Side-chain substitutions in a minibinder against a plant U-box domain

The target was the U-box domain of U-box domain-containing protein 7 from Arabidopsis thaliana. Its binding site comprised one face of a helix, the neighbouring loops and a small part of a strand.

Target sequence: VPPEELRCPISLQLMCDPVIIASGQTYERVCIEKWFSDGHNTCPKTQQQLPHISLTPNNCVKGLIASWCEQNGTQ

Starting sequence of the 80-residue minibinder: SEHAAAEAALSPEERRAYRRRLAIRFYLAEQMAKEVLRNPKLRRRFERLYRRARRLAKREPYSERVRELFRELFRIIRQQ

In silico complex, binder last:
Amino acid sequence: VPPEELRCPISLQLMCDPVIIASGQTYERVCIEKWFSDGHNTCPKTQQQLPHISLTPNNCVKGLIASWCEQNGTQ
Amino acid sequence: SEHAAAEAALSPEERRAYRRRLAIRFYLAEQMAKEVLRNPKLRRRFERLYRRARRLAKREPYSERVRELFRELFRIIRQQ
Repeated sequence: VPPEELRCPISLQLMCDPVIIASGQTYERVCIEKWFSDGHNTCPKTQQQLPHISLTPNNCVKGLIASWCEQNGTQ
Repeated sequence: SEHAAAEAALSPEERRAYRRRLAIRFYLAEQMAKEVLRNPKLRRRFERLYRRARRLAKREPYSERVRELFRELFRIIRQQ
């Protein structure tokens, strides 16, 4: 079972493309993009209104996911 | 019960936040499924699972079973 930090707070799935939003929370890109594109400007996890909706790749988490999969994930 | 223990572990504020997150999850699952699920058989499977998860969430919102059903919903979406 993957650590909670490697799963999207929305989908609860291991993230393929983790992105950071203005609140500092990390989400699966397609999930948080849908939330923002529907006109919402809040962090789903914290409920706080965001100063912007820009997305930044979370390469640290992406690397951690890759490492976790290599050690625990097999085919 | 596992649900009662999970509920008791949360403050009133944490329970409210949990319920809001749960509502957002169901909202996004439904909206994303509308965009991506083209296969009628798969759409019907998603809809049955969605209704089951919603019913359980009304009774036992804090249970792990609700989270398990919800993860399955997104697994279906991701497969498309």

On the target, the helix contributed V30, C31, K34, W35 and D38, the strand contributed E28, and the loops contributed residues from P9 to C16 and from H40 to Q47. The binder met this surface with its second and fourth helices. All structures and binding outcomes here were predicted by computation, and none was measured. Each variant was made from, and compared with, the best design so far.

The first variant, R25->W/F74->L, was predicted to bind far more weakly than the start. Binder R25, in helix 2, had hydrogen-bonded to the backbone of target P9 and lain against I10 and L12, while F74, in helix 4, had covered target I10, S11 and C31. The variant could not be placed reliably on the target, so its contacts were unknown, and the start was retained.

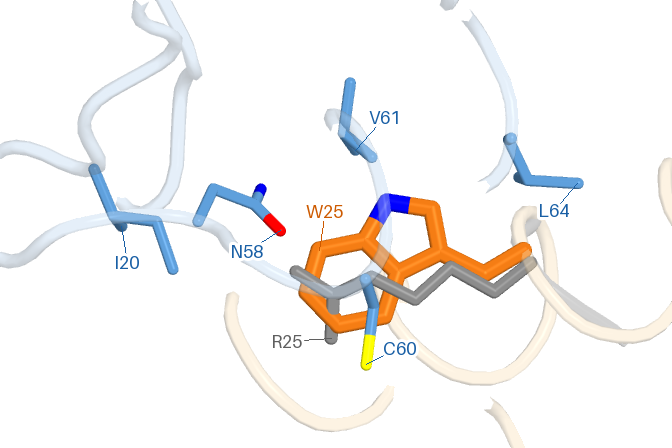
R25->W, with the old binder superposed on the new pose, showing the old side chain in gray, the new in orange and target I20, N58, C60, V61 and L64 in blue. Each close-up shows one of several predicted models, with close polar atoms joined by dashes; the discussion ignores those that don't recur across predictions.

With I24->A/L28->V/M32->L, the modelled association improved, and all three helix 2 substitutions were carried forward. Binder A24 kept target W35 but gave up P44, V28 kept target I10 and W35 while exchanging K34 for C31, and L32 kept target C31 and K34 but left V30. Binder Q31 newly reached target K34. Shorter nonpolar side chains may have let the helices sit more closely, although no single substitution could be credited.

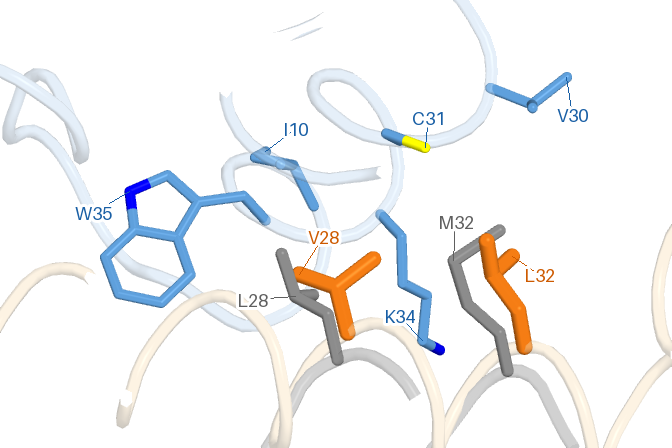
L28->V and M32->L beside target I10, V30, C31, K34 and W35.

Relative to the best design so far, R21->L strengthened the predicted association and was kept. In helix 2, the arginine had touched target K45 and hydrogen-bonded to its backbone. Leucine lost that bond but rested against both P44 and K45. A nonpolar side chain probably suited the proline ring and the lysine's hydrocarbon stem, and it also removed a positive charge from beside that lysine.

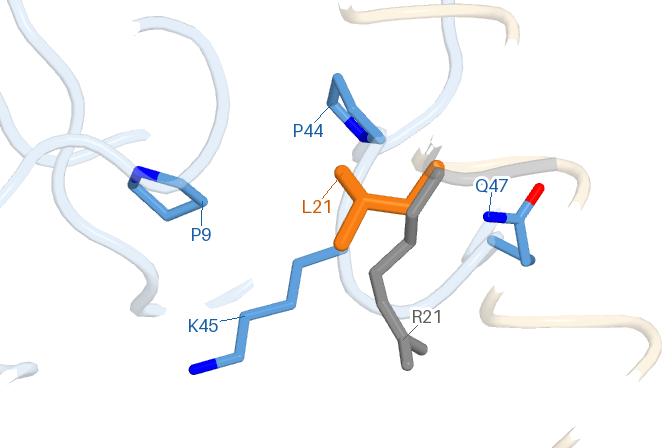
R21->L beside target P9, P44, K45 and Q47.

F74->H was expected to weaken the complex and was set aside. Histidine preserved the phenylalanine's contacts with target S11 and Q13 but lost C31, as did binder L32. Since this substitution was made alone, it suggested that the hydrophobic patch around the cysteine was better covered by a phenyl ring than by a smaller, polar one.

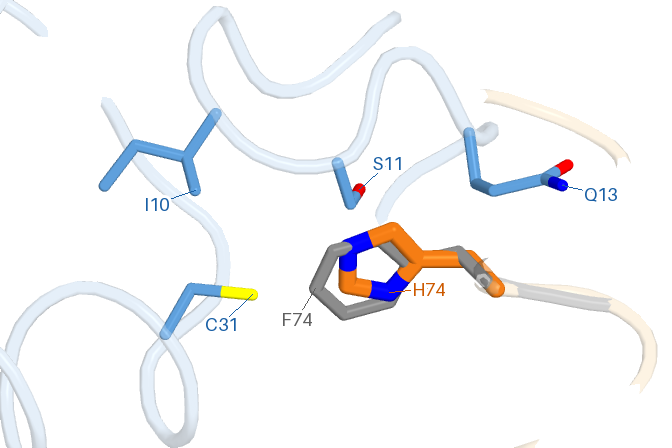
F74->H beside target I10, S11, Q13 and C31.

When A23->G/R65->A was introduced, computed affinity held, and the pair was not adopted. Neither position, in helices 2 and 4 respectively, made a lasting contact with the target before or after. Binder L21 lost its contact with target K45 at no evident cost.

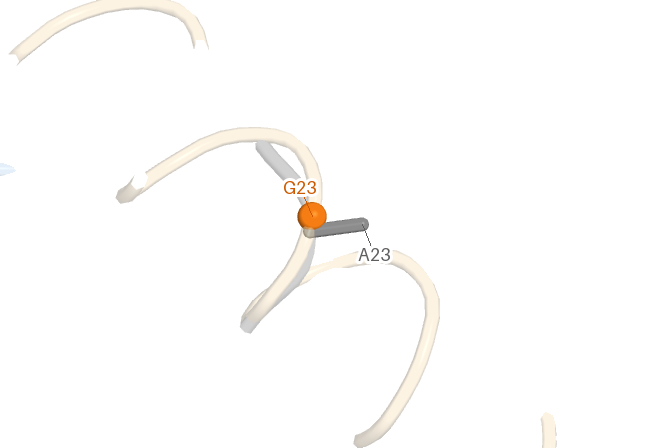
A23->G, with no target residue near enough to be drawn.

According to the prediction, L32->W would make binding little different, so leucine stayed. Tryptophan retained target C31 and K34 and extended to V30, while small gains and losses occurred elsewhere, including the loss of binder Q31 from target K34. The position appeared to have room for a large hydrophobic group without rewarding it.

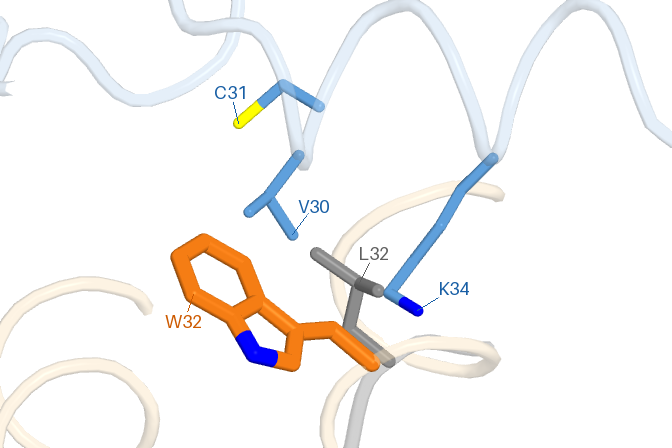
L32->W beside target V30, C31 and K34.

With V28->F/E35->W/F70->Y, the predicted association deteriorated sharply, and the variant was discarded. Binder V28 had sat among target I10, C31 and W35, E35 had formed a salt bridge with target K34, and F70 had touched target S11 and L12. No dependable arrangement of the new complex emerged. Crowding at position 28 and removal of the charge at 35 were plausible causes, but no contacts could confirm them.

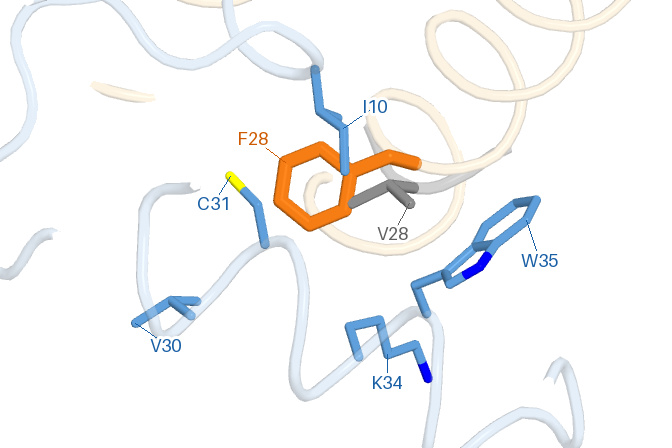
V28->F beside target I10, V30, C31, K34 and W35.

Compared with the best design so far, Y27->F/R71->L/R78->I weakened the modelled association and was not kept. In helix 2, F27 still lay against target W35, D38 and H40 but lacked the hydroxyl that had bonded to D38. In helix 4, L71 kept target L12 without the backbone hydrogen bond to Q13. Binder I78 kept target Q13 but lost the salt bridge to E28 and the bond to the L14 backbone. The loss of these polar interactions probably accounted for the decline, in unknown shares.

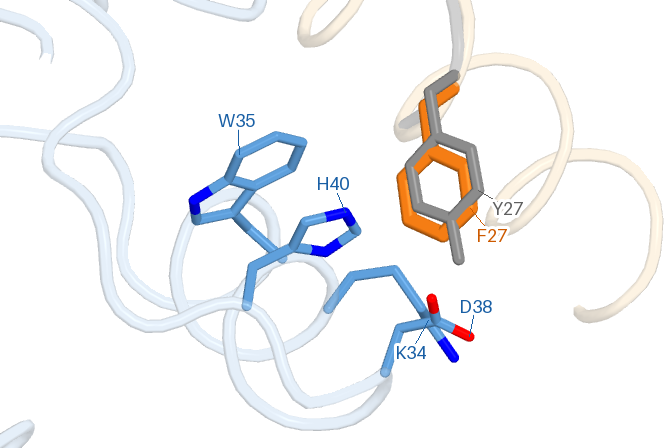
Y27->F beside target K34, W35, D38 and H40.

E30->K/E35->D was expected to leave the strength of the complex essentially unchanged and was not carried forward. Binder position 30, in helix 2, had no persistent target contact with either charge. The shorter D35 no longer lay along target K34 but preserved the salt bridge, suggesting that either acid could serve there.

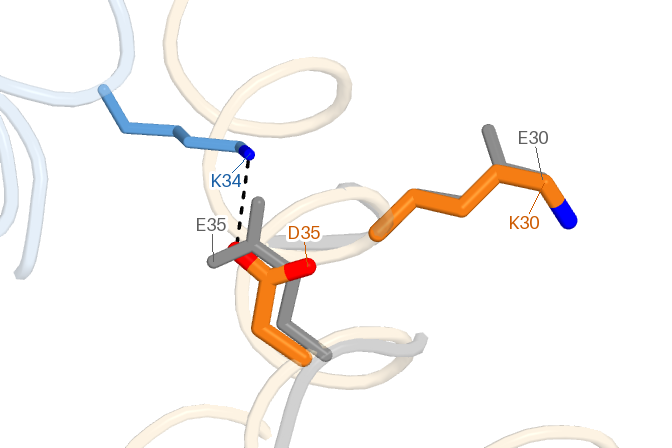
E35->D and E30->K, shown with target K34.

When R67->E/R75->E was placed in helix 4, predicted affinity stayed about level, and the arginines were retained. Binder position 67 still touched target L12, and position 75 still only grazed target Q13, so neither seemed to need a positive charge. Binder F70 also lost target S11 and L12, while F74 gained target I10.

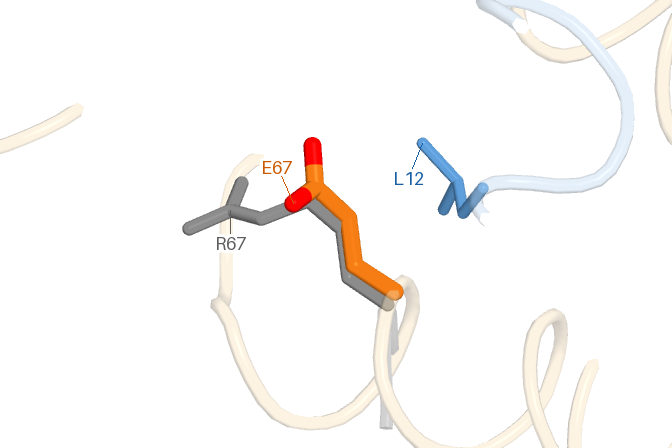
R67->E beside target L12.

On the prediction for L21->R/L37->E/R38->K, binding would be far weaker, and the variant was rejected. Binder R21 regained its hydrogen bond to the backbone of target K45 and lost P44, reversing an earlier favourable substitution. Binder loop positions 37 and 38 had no stable target contact in either form, so the contacts could not show whether they added to the fall.

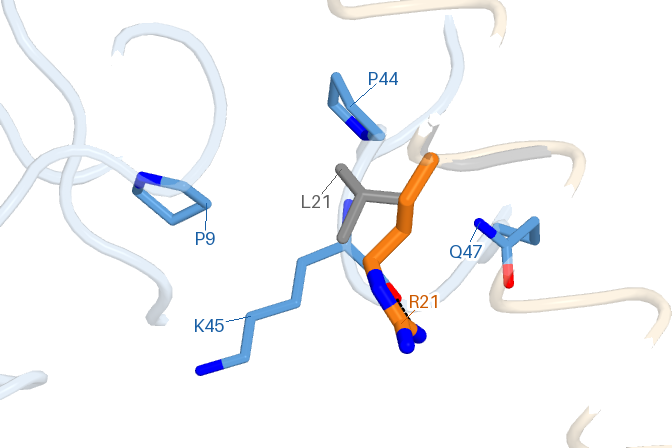
L21->R beside target P9, P44, K45 and Q47.

With R20->S/L32->E/R78->S, the computed association worsened greatly, and none of the three was kept. Binder S20, in helix 2, retained target Q47 and added a hydrogen bond to the P44 backbone. E32 traded nonpolar contact with target C31 and K34 for a salt bridge to K34. S78 lost the arginine's hold on target Q13, L14 and E28, and binder Y27 lost its bond to target D38. The new polar interactions apparently could not offset these losses.

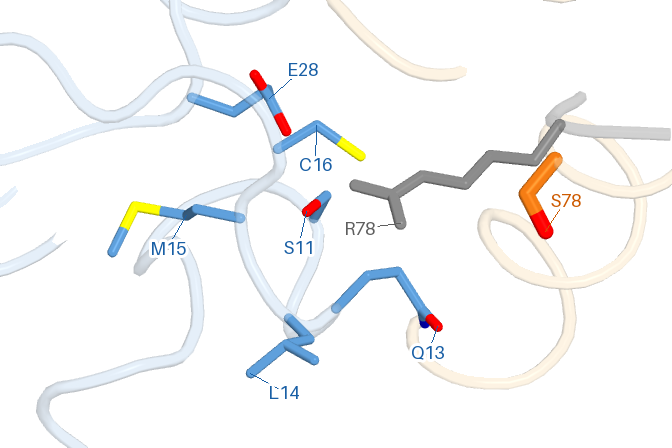
R78->S beside target S11, Q13, L14, M15, C16 and E28.

Against the best design so far, Y27->H/R71->V/F74->Y greatly weakened the predicted association and was dropped. Binder H27 reproduced the tyrosine's contacts, including the bond to target D38. V71, however, lost target L12 and the backbone bond to Q13, which it now only brushed, and Y74 lost target C31. The contacts thus pointed to helix 4, although the substitutions were not separated.

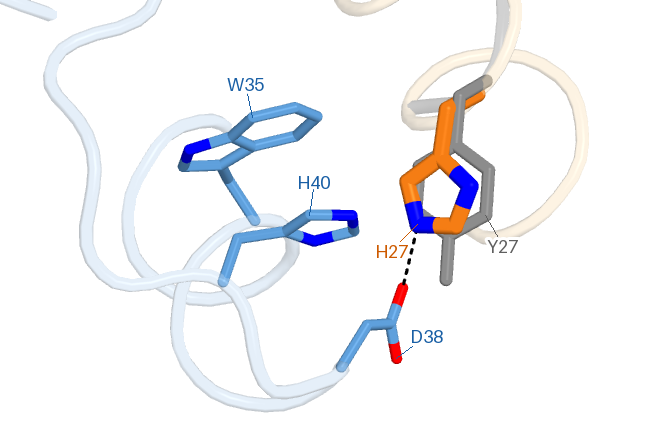
Y27->H beside target W35, D38 and H40.

V28->Y/R71->L was expected to weaken the complex severely and was not adopted. Binder Y28 kept target I10 and C31 but exchanged W35 for S11, and nearby binder L32 lost target C31 and K34. L71 again touched target L12 without the backbone bond to Q13. A bulky ring at position 28 may have pushed the helices apart, which would also fit the variant containing phenylalanine there.

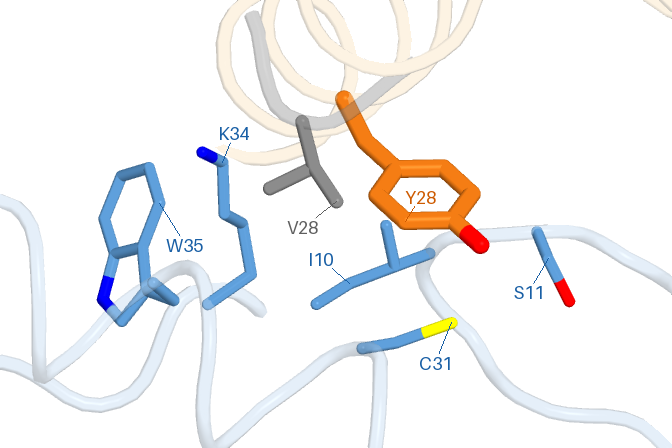
V28->Y beside target I10, S11, C31, K34 and W35.

When A17->Q/F70->L was introduced, predicted affinity rose slightly, and this became the best design so far. In helix 2, Q17 settled against target Q47, which alanine had scarcely reached. In helix 4, L70 left target S11 and only skimmed L12, while binder F74 gained target I10. The small benefit could have come from the longer reach at 17, from an adjustment around F74, or from both.

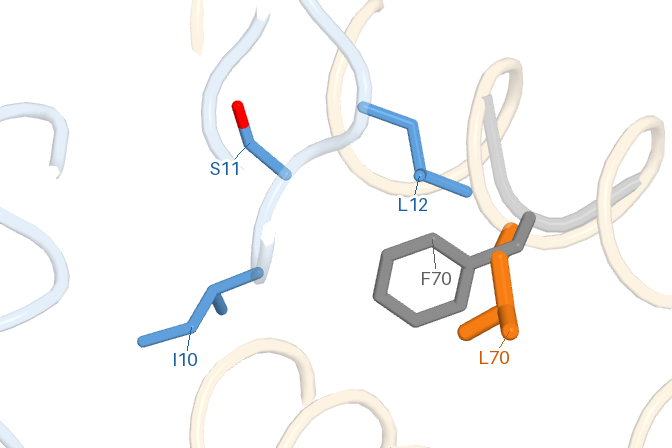
F70->L beside target I10, S11 and L12.

As modelled, L21->M/L32->I/R78->W would make binding weaker, and it was set aside. Binder M21 added target P9 and I10, and I32 added target V30. W78 touched target Q13 and C31 but lost the salt bridge to E28 and the bond to the L14 backbone, while binder F74 lost target C31. Wider nonpolar contact did not seem to replace the arginine's polar interactions.

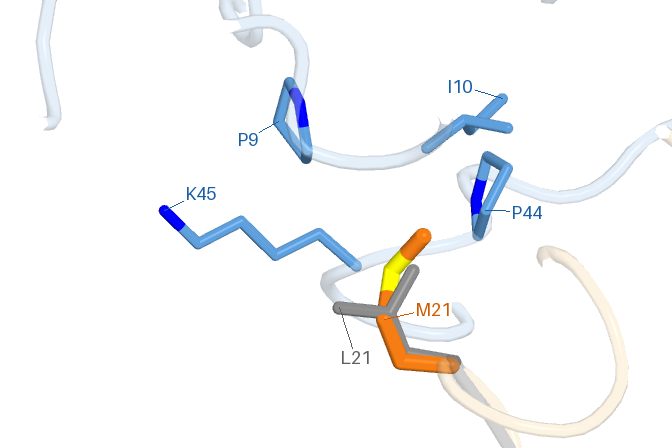
L21->M beside target P9, I10, P44 and K45.

With Q17->L/R67->Y, the predicted association seemed to hold, and the best design so far was unchanged. Binder L17 still met target Q47, and Y67 still met target L12, suggesting that both positions accepted varied chemistry. Binder E2 gained a salt bridge to target R7 and F74 lost target C31, with no clear net effect.

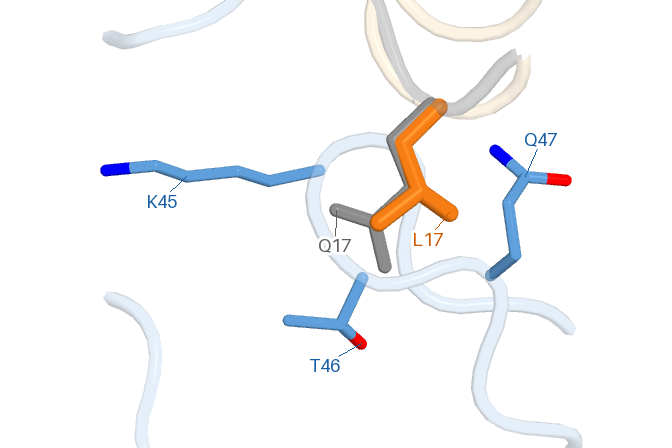
Q17->L beside target K45, T46 and Q47.

Relative to the best design so far, Q17->H/L21->Q/F74->N made the computed association far weaker and was rejected. Binder H17 added a backbone hydrogen bond to target Q47, and Q21 remained against target P44 and K45. N74 bonded to the backbone of target S11 but left I10 and C31. Replacing hydrophobic side chains with amides at 21 and 74 probably cost more than the new bonds returned, since polar groups must shed water to enter an interface.

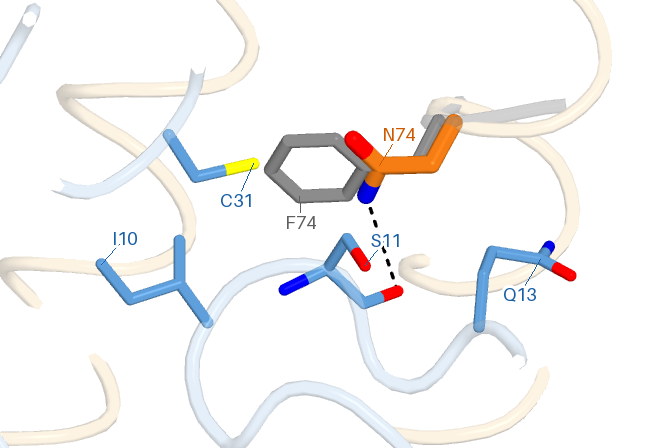
F74->N beside target I10, S11, Q13 and C31.

The best design overall carried A17->Q/R21->L/I24->A/L28->V/M32->L/F70->L. It was predicted to bind far better than the start, and its interface was modelled with confidence.

Final sequence: SEHAAAEAALSPEERRQYRRLLAARFYVAEQLAKEVLRNPKLRRRFERLYRRARRLAKREPYSERVRELLRELFRIIRQQ

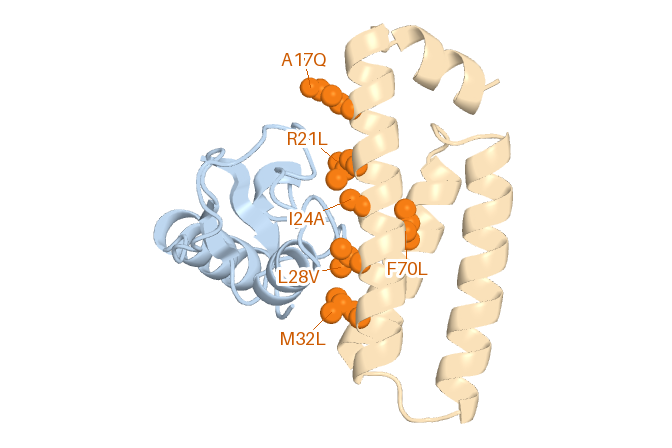
The whole final complex, with the target in pale blue, the binder in pale orange and the side chains that differ from the start as orange spheres.

Taken together, the predictions favoured a binder that covered target I10, C31 and W35 with closely fitting nonpolar side chains. In helix 2, this meant the compact A24 and V28, together with a hydrophobic residue at 32, where leucine and tryptophan performed alike. The clearest evidence came from single substitutions: leucine was preferred to arginine at binder position 21, against target P44 and K45, and phenylalanine to histidine at position 74. Around this centre, the favoured designs kept polar links from binder R25 to the target P9 backbone, Y27 to target D38, an acid at 35 to target K34, the R71 backbone to target Q13, and R78 to target E28 and the L14 backbone. Binder positions 23, 30, 65, 67 and 75 tolerated the substitutions tried, and position 17 accepted leucine as readily as glutamine.

The predictions disfavoured variants with an aromatic ring at binder position 28, a charged or polar residue at 21, an acid at 32, or a replacement for R25, Y27, R71, F74 or R78. Most of these warnings rested on combined substitutions and so remained inferences about individual positions. Added contacts were not in themselves a sign of improvement: predicted binding was strongest when a snug hydrophobic centre was combined with an intact polar rim.